A glutamate at the end of a helix, surrounded by antibody side chains, marks this site on a bacterial protein containing a ParE-like toxin domain of a type II toxin-antitoxin system. The binder is an antibody Fv, and numbering runs sequentially along each chain shown.

Target sequence: MIVKQSGIFSRRVKKLHPAEKQALDDVVKVIIEDPAIGELKVGDLTGVQVYKYKHKAQQNLLAYRFVEEELILTLLALGSHENFYRDLKKQ

Starting design: VH: QVQLVQSGAEVKKPGASVKVSCKAFGYTFDYGSIHWVRQAPGQGLEWVGWIQPLRDEIRYAQKFQGRVTMTRDTSISTAYMELSRLRSDDTAVYYCARRTFRGGRLDVSWGQGTMVTVSS VL: DIQMTQSPSSVSASVGDRVTIACQASQYISNKLNWYQQRPGKAPQLLIYKASSLQSGVPSRFSGSGSGTDFTLTINSLQPEDFATYYCQQYYNDVFTFGGGTKLEIK

Structure prediction before any mutation:
């Protein structure tokens, strides 16, 4: 499986504290094990899946796209509720 | 290779709760997801929900929302499903299953099932 | 939750017959559909995933087709071991619902 990152995702990851980065790494491994685990979105975000996870009582959202035929997982966005969908829709 | 071993049969009265366990062998428990599926006598399969053991992330079928609780203990590679406020129509075999999708191939491994009987 | 409707609920057939089982989703699910076989007293076993991909070890007399909302499982030249109950399951979203099942009985 090939894992890619968007520019928005990459910039967000660079700002994470080490413990937050470890939690994200674990979540990515979970998604690699079964990409179906994320909620598939509709409408403007058709083809995007969102996985919700908690870190120190804060809920985080991870957006990704999985192209099954090519085995390509693209990490699109990471954040909390307010700005997450705004950033995701700019793509 | 993957083995899921469930707890033994339970007999409960209406209004009680039941907690079924599912112990995993032969893979890294943390990264797989454990699904719970039930089957009433003579009836079809009914998906109850899933739990992701590493992150403690959970989804329930709408029908069970508010009555089911899924938990896990990663130190003993065990998932649990608790169903509360039991009714006679909760009488069923409860299965756990592990789902993985590696290299474009789906693999699903099942526990042996746990019979839960709810009677007056 | 996405509803899955199977038909028929039961079918009687003879060894050597060809049987087709239908499954319909209440909304678009792409090809994200499994077929399971369940023998009495046993846990289900995966036959087909992605609507048409055979699981390892499944005989070629089993085939699946469909996309979107309408799917079929076909068993060519039934064997004695094929008399069981068959279930579809969608995995398009993160709520993985089953169809009601189709019991295949010996005529």

That glutamate is target Glu33. At the start it meets heavy-chain Tyr31 and several CDR-H3 residues, while heavy-chain CDR-H2 covers target Val27, Val30 and Ile37, and light-chain lysines pair with target Glu68. All structures and changes in binding described here are computed predictions, with no measurement to confirm them. Each design is compared with the reference, meaning the best design up to that point.

Heavy-chain Tyr31His brings a large predicted loss. In the reference, this CDR-H1 tyrosine lies against target Lys29 and Glu33. The smaller histidine may cover the helix less well, but the variant has no reliable modelled arrangement from which to read new contacts.

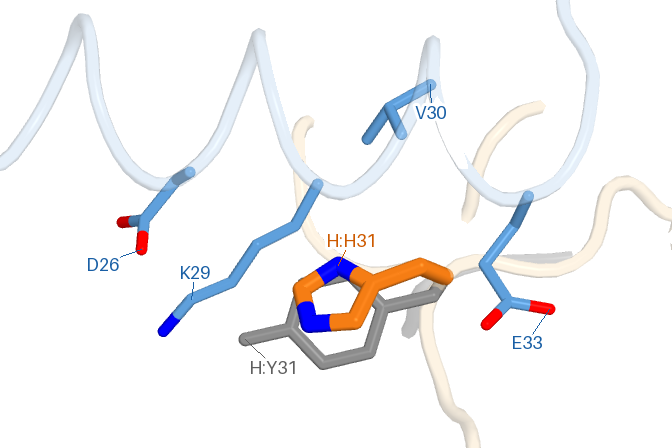
Heavy-chain Tyr31His, with the old side chain gray, the new one orange, and target Asp26, Lys29, Val30 and Glu33 blue. In every panel, a dashed line is a polar contact in that particular model; a bond that most other predictions lack is treated as absent in the text.

Light-chain Asp94Gln is superior by the score and becomes the reference. The CDR-L3 aspartate only grazes target Ile37 and Glu39, whereas glutamine hydrogen-bonds to the Ile37 backbone and rests against Gly38 and Glu39. A longer, neutral hydrogen-bond donor plausibly suits this acidic loop better. The gain comes although heavy-chain Glu57 loses contact with target Tyr53 and Lys54.

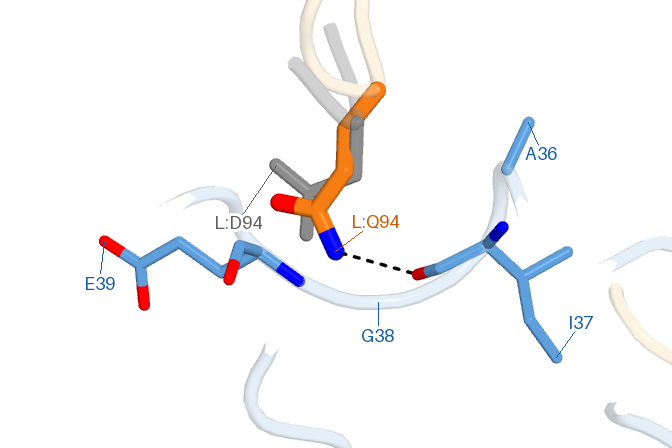
Light-chain Asp94Gln beside target Ala36, Ile37, Gly38 and Glu39.

With light-chain Lys32Arg, predicted binding is about unchanged, so lysine stays. This CDR-L1 position gives up a salt bridge to target Glu68 for a hydrogen bond to target Gln49, apparently an even exchange.

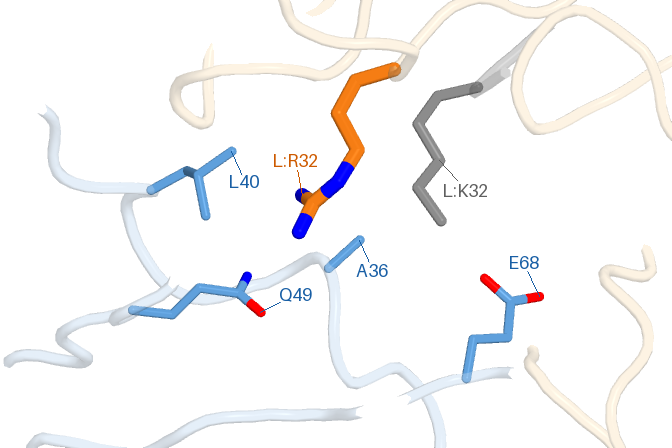
Light-chain Lys32Arg with target Ala36, Leu40, Gln49 and Glu68.

Heavy-chain Gln52Ala is far inferior by the score. The CDR-H2 glutamine sits against target Val30, and trimming it to a methyl group may leave a gap. That remains an inference, because the alanine design cannot be placed with confidence.

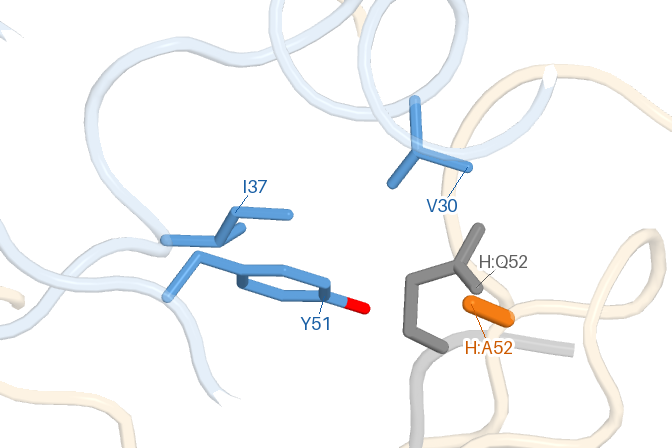
Heavy-chain Gln52Ala near target Val30, Ile37 and Tyr51.

The design with heavy-chain Phe101Arg scores about level with the reference and is not carried forward. Both CDR-H3 residues make a backbone-to-backbone hydrogen bond with target Glu33 and touch target Pro35, Phe66 and Glu68. Arginine loses the packing against target Asp34 but adds a salt bridge to Glu68, and new hydrogen bonds appear elsewhere. Extra polar contacts need not add up to a gain, perhaps because forming them means shedding water.

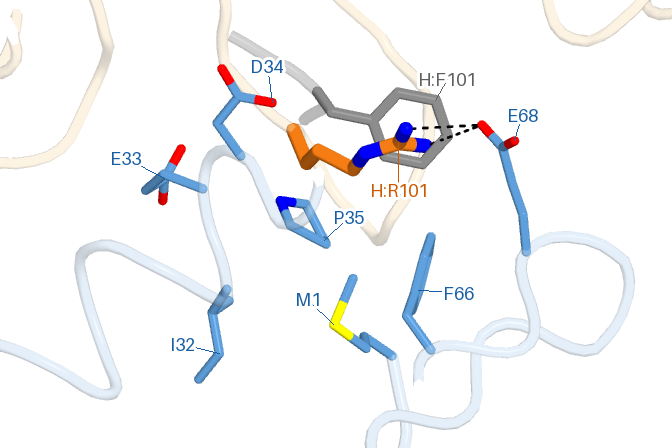
Heavy-chain Phe101Arg among target Glu33, Asp34, Pro35, Phe66 and Glu68.

Next door, heavy-chain Thr100Lys makes no appreciable predicted difference, and threonine is kept. Either side chain leans on target Glu33. Lysine forms no salt bridge there, which may be why its charge adds nothing.

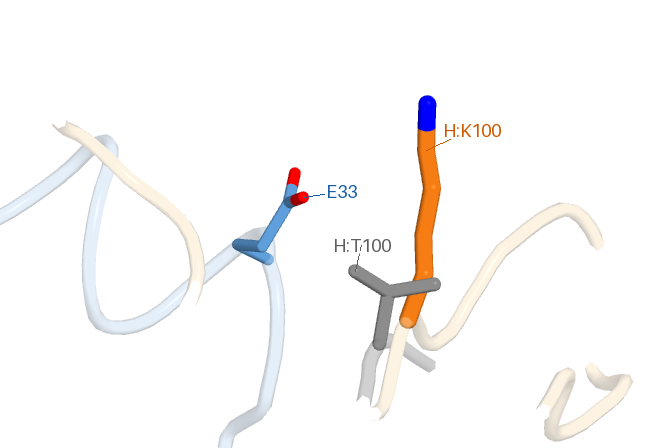
Heavy-chain Thr100Lys beside target Glu33.

A predicted loss follows heavy-chain Arg99Tyr. The CDR-H3 arginine lies against target Asp34 and forms a salt bridge with it, while tyrosine holds no consistent contact with the target. The missing charge pair is the likely cause, though heavy-chain Thr100 also slips off target Glu33.

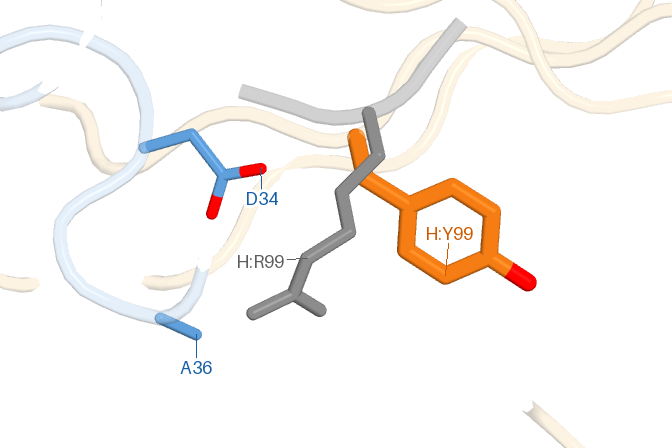
Heavy-chain Arg99Tyr with target Asp34 and Ala36.

Heavy-chain Arg55Leu is roughly neutral by the score, leaving the reference as it is. In CDR-H2, arginine touches target Val27 and hydrogen-bonds to the backbone of target Lys54. The leucine side chain cannot make that bond, but its nonpolar contact with target Val27, Val30 and Tyr51 seems to compensate.

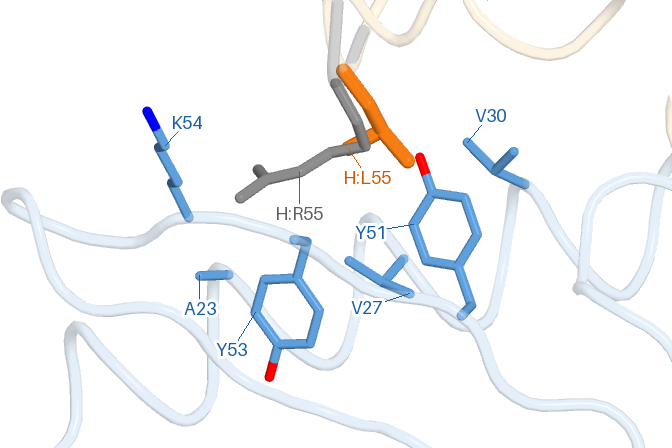
Heavy-chain Arg55Leu near target Val27, Val30, Tyr51 and Lys54.

By the score, heavy-chain Arg99Leu is inferior. Leucine merely brushes target Glu33, and the salt bridge to target Asp34 is gone. An aromatic and an aliphatic replacement both fall short, suggesting that this position needs the charge and reach of arginine.

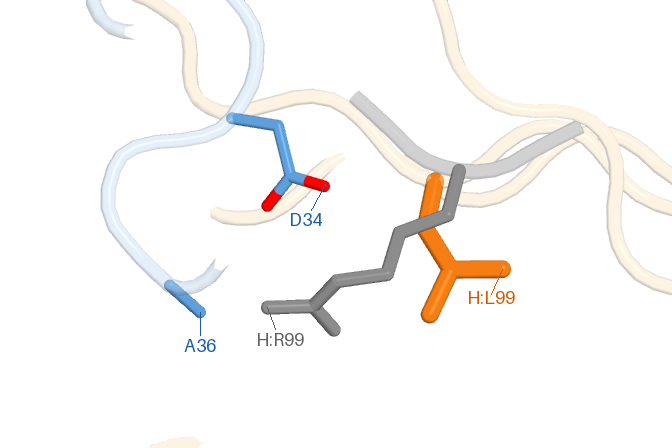
Heavy-chain Arg99Leu with target Asp34 and Ala36.

Heavy-chain Gly32His gives a large predicted gain and joins light-chain Asp94Gln in the reference. The CDR-H1 glycine hardly reaches target Glu33, whereas histidine packs against it and forms a hydrogen bond. Nearby contacts reorganize: heavy-chain Arg102 adds packing and a backbone hydrogen bond with Glu33, while heavy-chain Arg98 loses its salt bridge and heavy-chain Thr100 its packing there. The benefit probably reflects a better overall fit around the glutamate as well as the new bond.

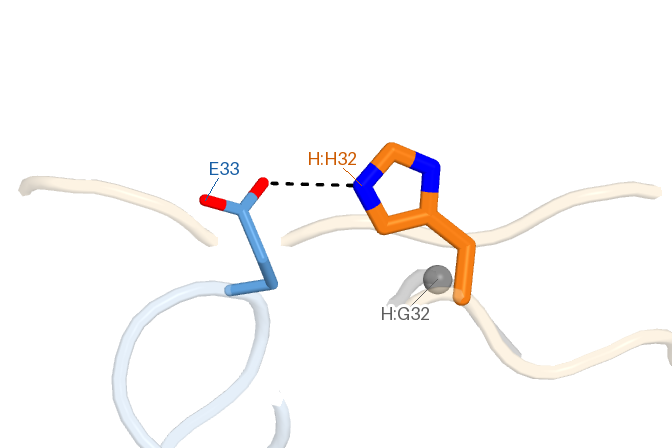
Heavy-chain Gly32His beside target Glu33.

Light-chain Lys50Gly produces a predicted loss against this new reference. The CDR-L2 lysine lies along target Glu68 and pairs with its charge, but glycine scarcely contacts it. The effect may extend across the interface, since heavy-chain His32 also loses its hydrogen bond to target Glu33.

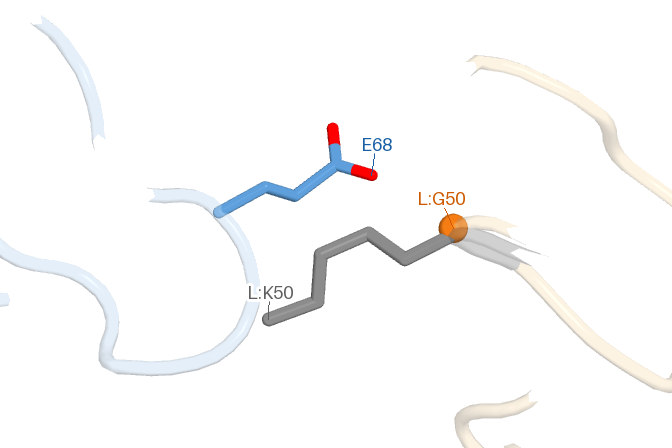
Light-chain Lys50Gly at target Glu68, with the old binder laid onto the new pose.

For heavy-chain Arg55Phe, the score is essentially unmoved, and the substitution is set aside. In the current reference, arginine contacts target Ala23, Tyr53 and the Lys54 backbone. Phenylalanine spreads over target Asp26, Val27, Val30, Tyr51 and Tyr53, but heavy-chain Leu54 loses contact with both valines. The ring may largely be taking over surface that its neighbour already covers.

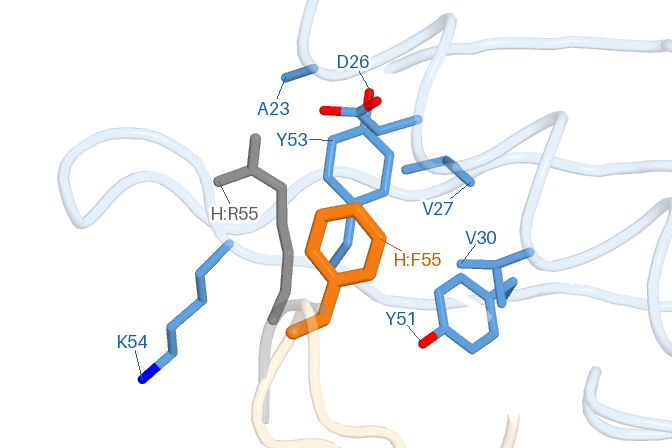
Heavy-chain Arg55Phe among target Ala23, Asp26, Val27, Val30, Tyr51, Tyr53 and Lys54.

The light-chain Lys50Tyr design is inferior by the score. Tyrosine preserves packing against target Glu68 but cannot replace the salt bridge. Taken with the glycine result, this points to positive charge as the feature that matters here.

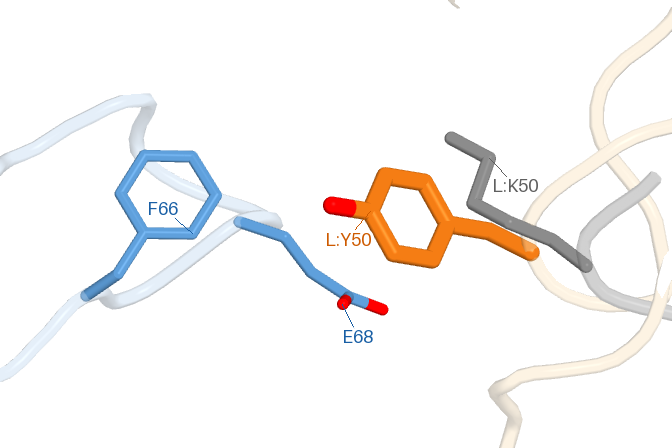
Light-chain Lys50Tyr near target Phe66 and Glu68.

Neither a gain nor a loss is predicted for heavy-chain Gln52Met, so glutamine remains. Both side chains rest on target Val30. Since methionine is tolerated and alanine is not, filling this space appears more important than having an amide.

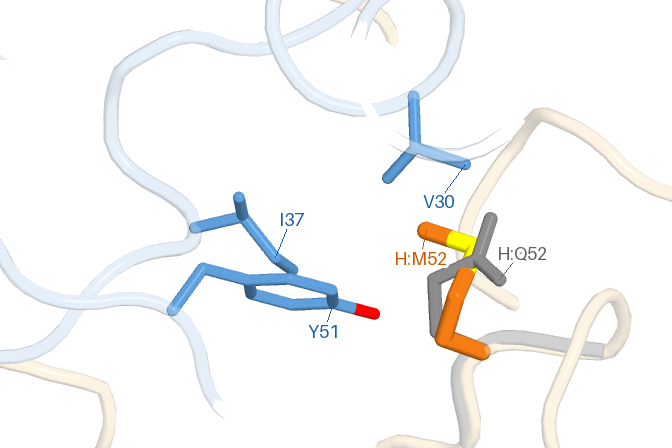
Heavy-chain Gln52Met near target Val30, Ile37 and Tyr51.

Heavy-chain Arg55Thr yields a predicted gain and enters the reference. Threonine gives up the contacts with target Ala23 and the Lys54 backbone, stays against target Tyr53, and both touches and hydrogen-bonds to target Tyr51. Leucine and phenylalanine also reach Tyr51 without a gain, so the compact shape and hydroxyl group are plausible reasons for the difference.

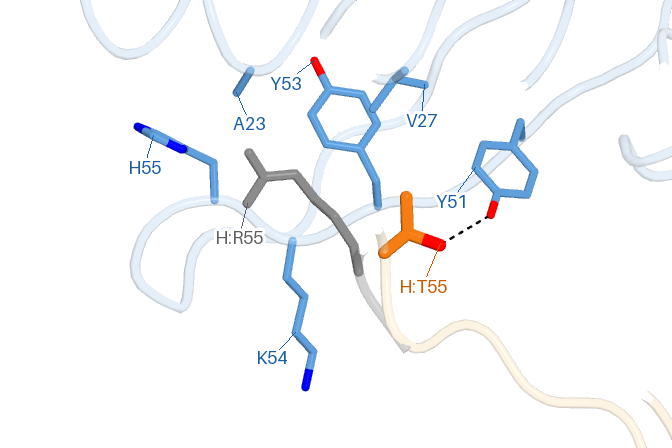
Heavy-chain Arg55Thr with target Ala23, Val27, Tyr51, Tyr53 and Lys54.

Heavy-chain Tyr31Gln comes out far inferior by the score. In this reference, tyrosine hydrogen-bonds to target Asp26 and lies across Asp26 and Lys29, while glutamine makes only glancing contact with target Val30 and Glu33. Histidine also fares badly here, suggesting that hydrogen-bonding ability cannot replace the size and reach of the phenol ring.

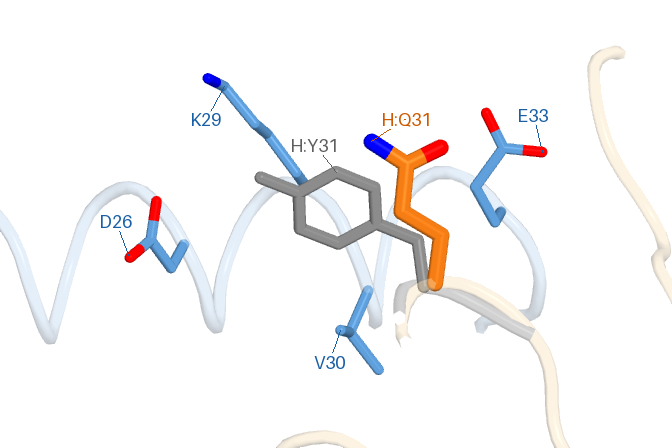
Heavy-chain Tyr31Gln beside target Asp26, Lys29, Val30 and Glu33.

The best design of the series combines heavy-chain Gly32His + Arg55Thr with light-chain Asp94Gln. It shows a large predicted gain over the start, and its interface is modelled with confidence.

Final design: VH: QVQLVQSGAEVKKPGASVKVSCKAFGYTFDYHSIHWVRQAPGQGLEWVGWIQPLTDEIRYAQKFQGRVTMTRDTSISTAYMELSRLRSDDTAVYYCARRTFRGGRLDVSWGQGTMVTVSS VL: DIQMTQSPSSVSASVGDRVTIACQASQYISNKLNWYQQRPGKAPQLLIYKASSLQSGVPSRFSGSGSGTDFTLTINSLQPEDFATYYCQQYYNQVFTFGGGTKLEIK

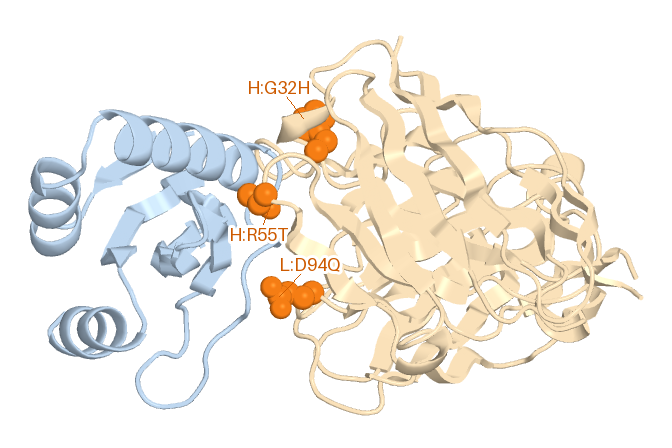
The whole final complex, with the target pale blue, the binder pale orange, and side chains that differ from the start as orange spheres.

The predictions favor a binder that gives the target's acidic residues well-placed partners: heavy-chain Tyr31 for Asp26, heavy-chain His32 and Arg102 for Glu33, heavy-chain Arg99 for Asp34, and light-chain Lys50 for Glu68. They also favor a side chain the size of glutamine or methionine at heavy-chain position 52 against target Val30, a small hydroxyl-bearing threonine at heavy-chain position 55 against target Tyr51, and a neutral glutamine at light-chain position 94 that reaches the backbone of target Ile37.

The changes to avoid, by these predictions, are replacing heavy-chain Tyr31 with a smaller polar residue, cutting back heavy-chain Gln52, and removing the charge of heavy-chain Arg99 or light-chain Lys50. Extra positive charge at heavy-chain position 100 or 101, arginine at light-chain position 32, and hydrophobic bulk at heavy-chain position 55 are tolerated but bring no predicted gain.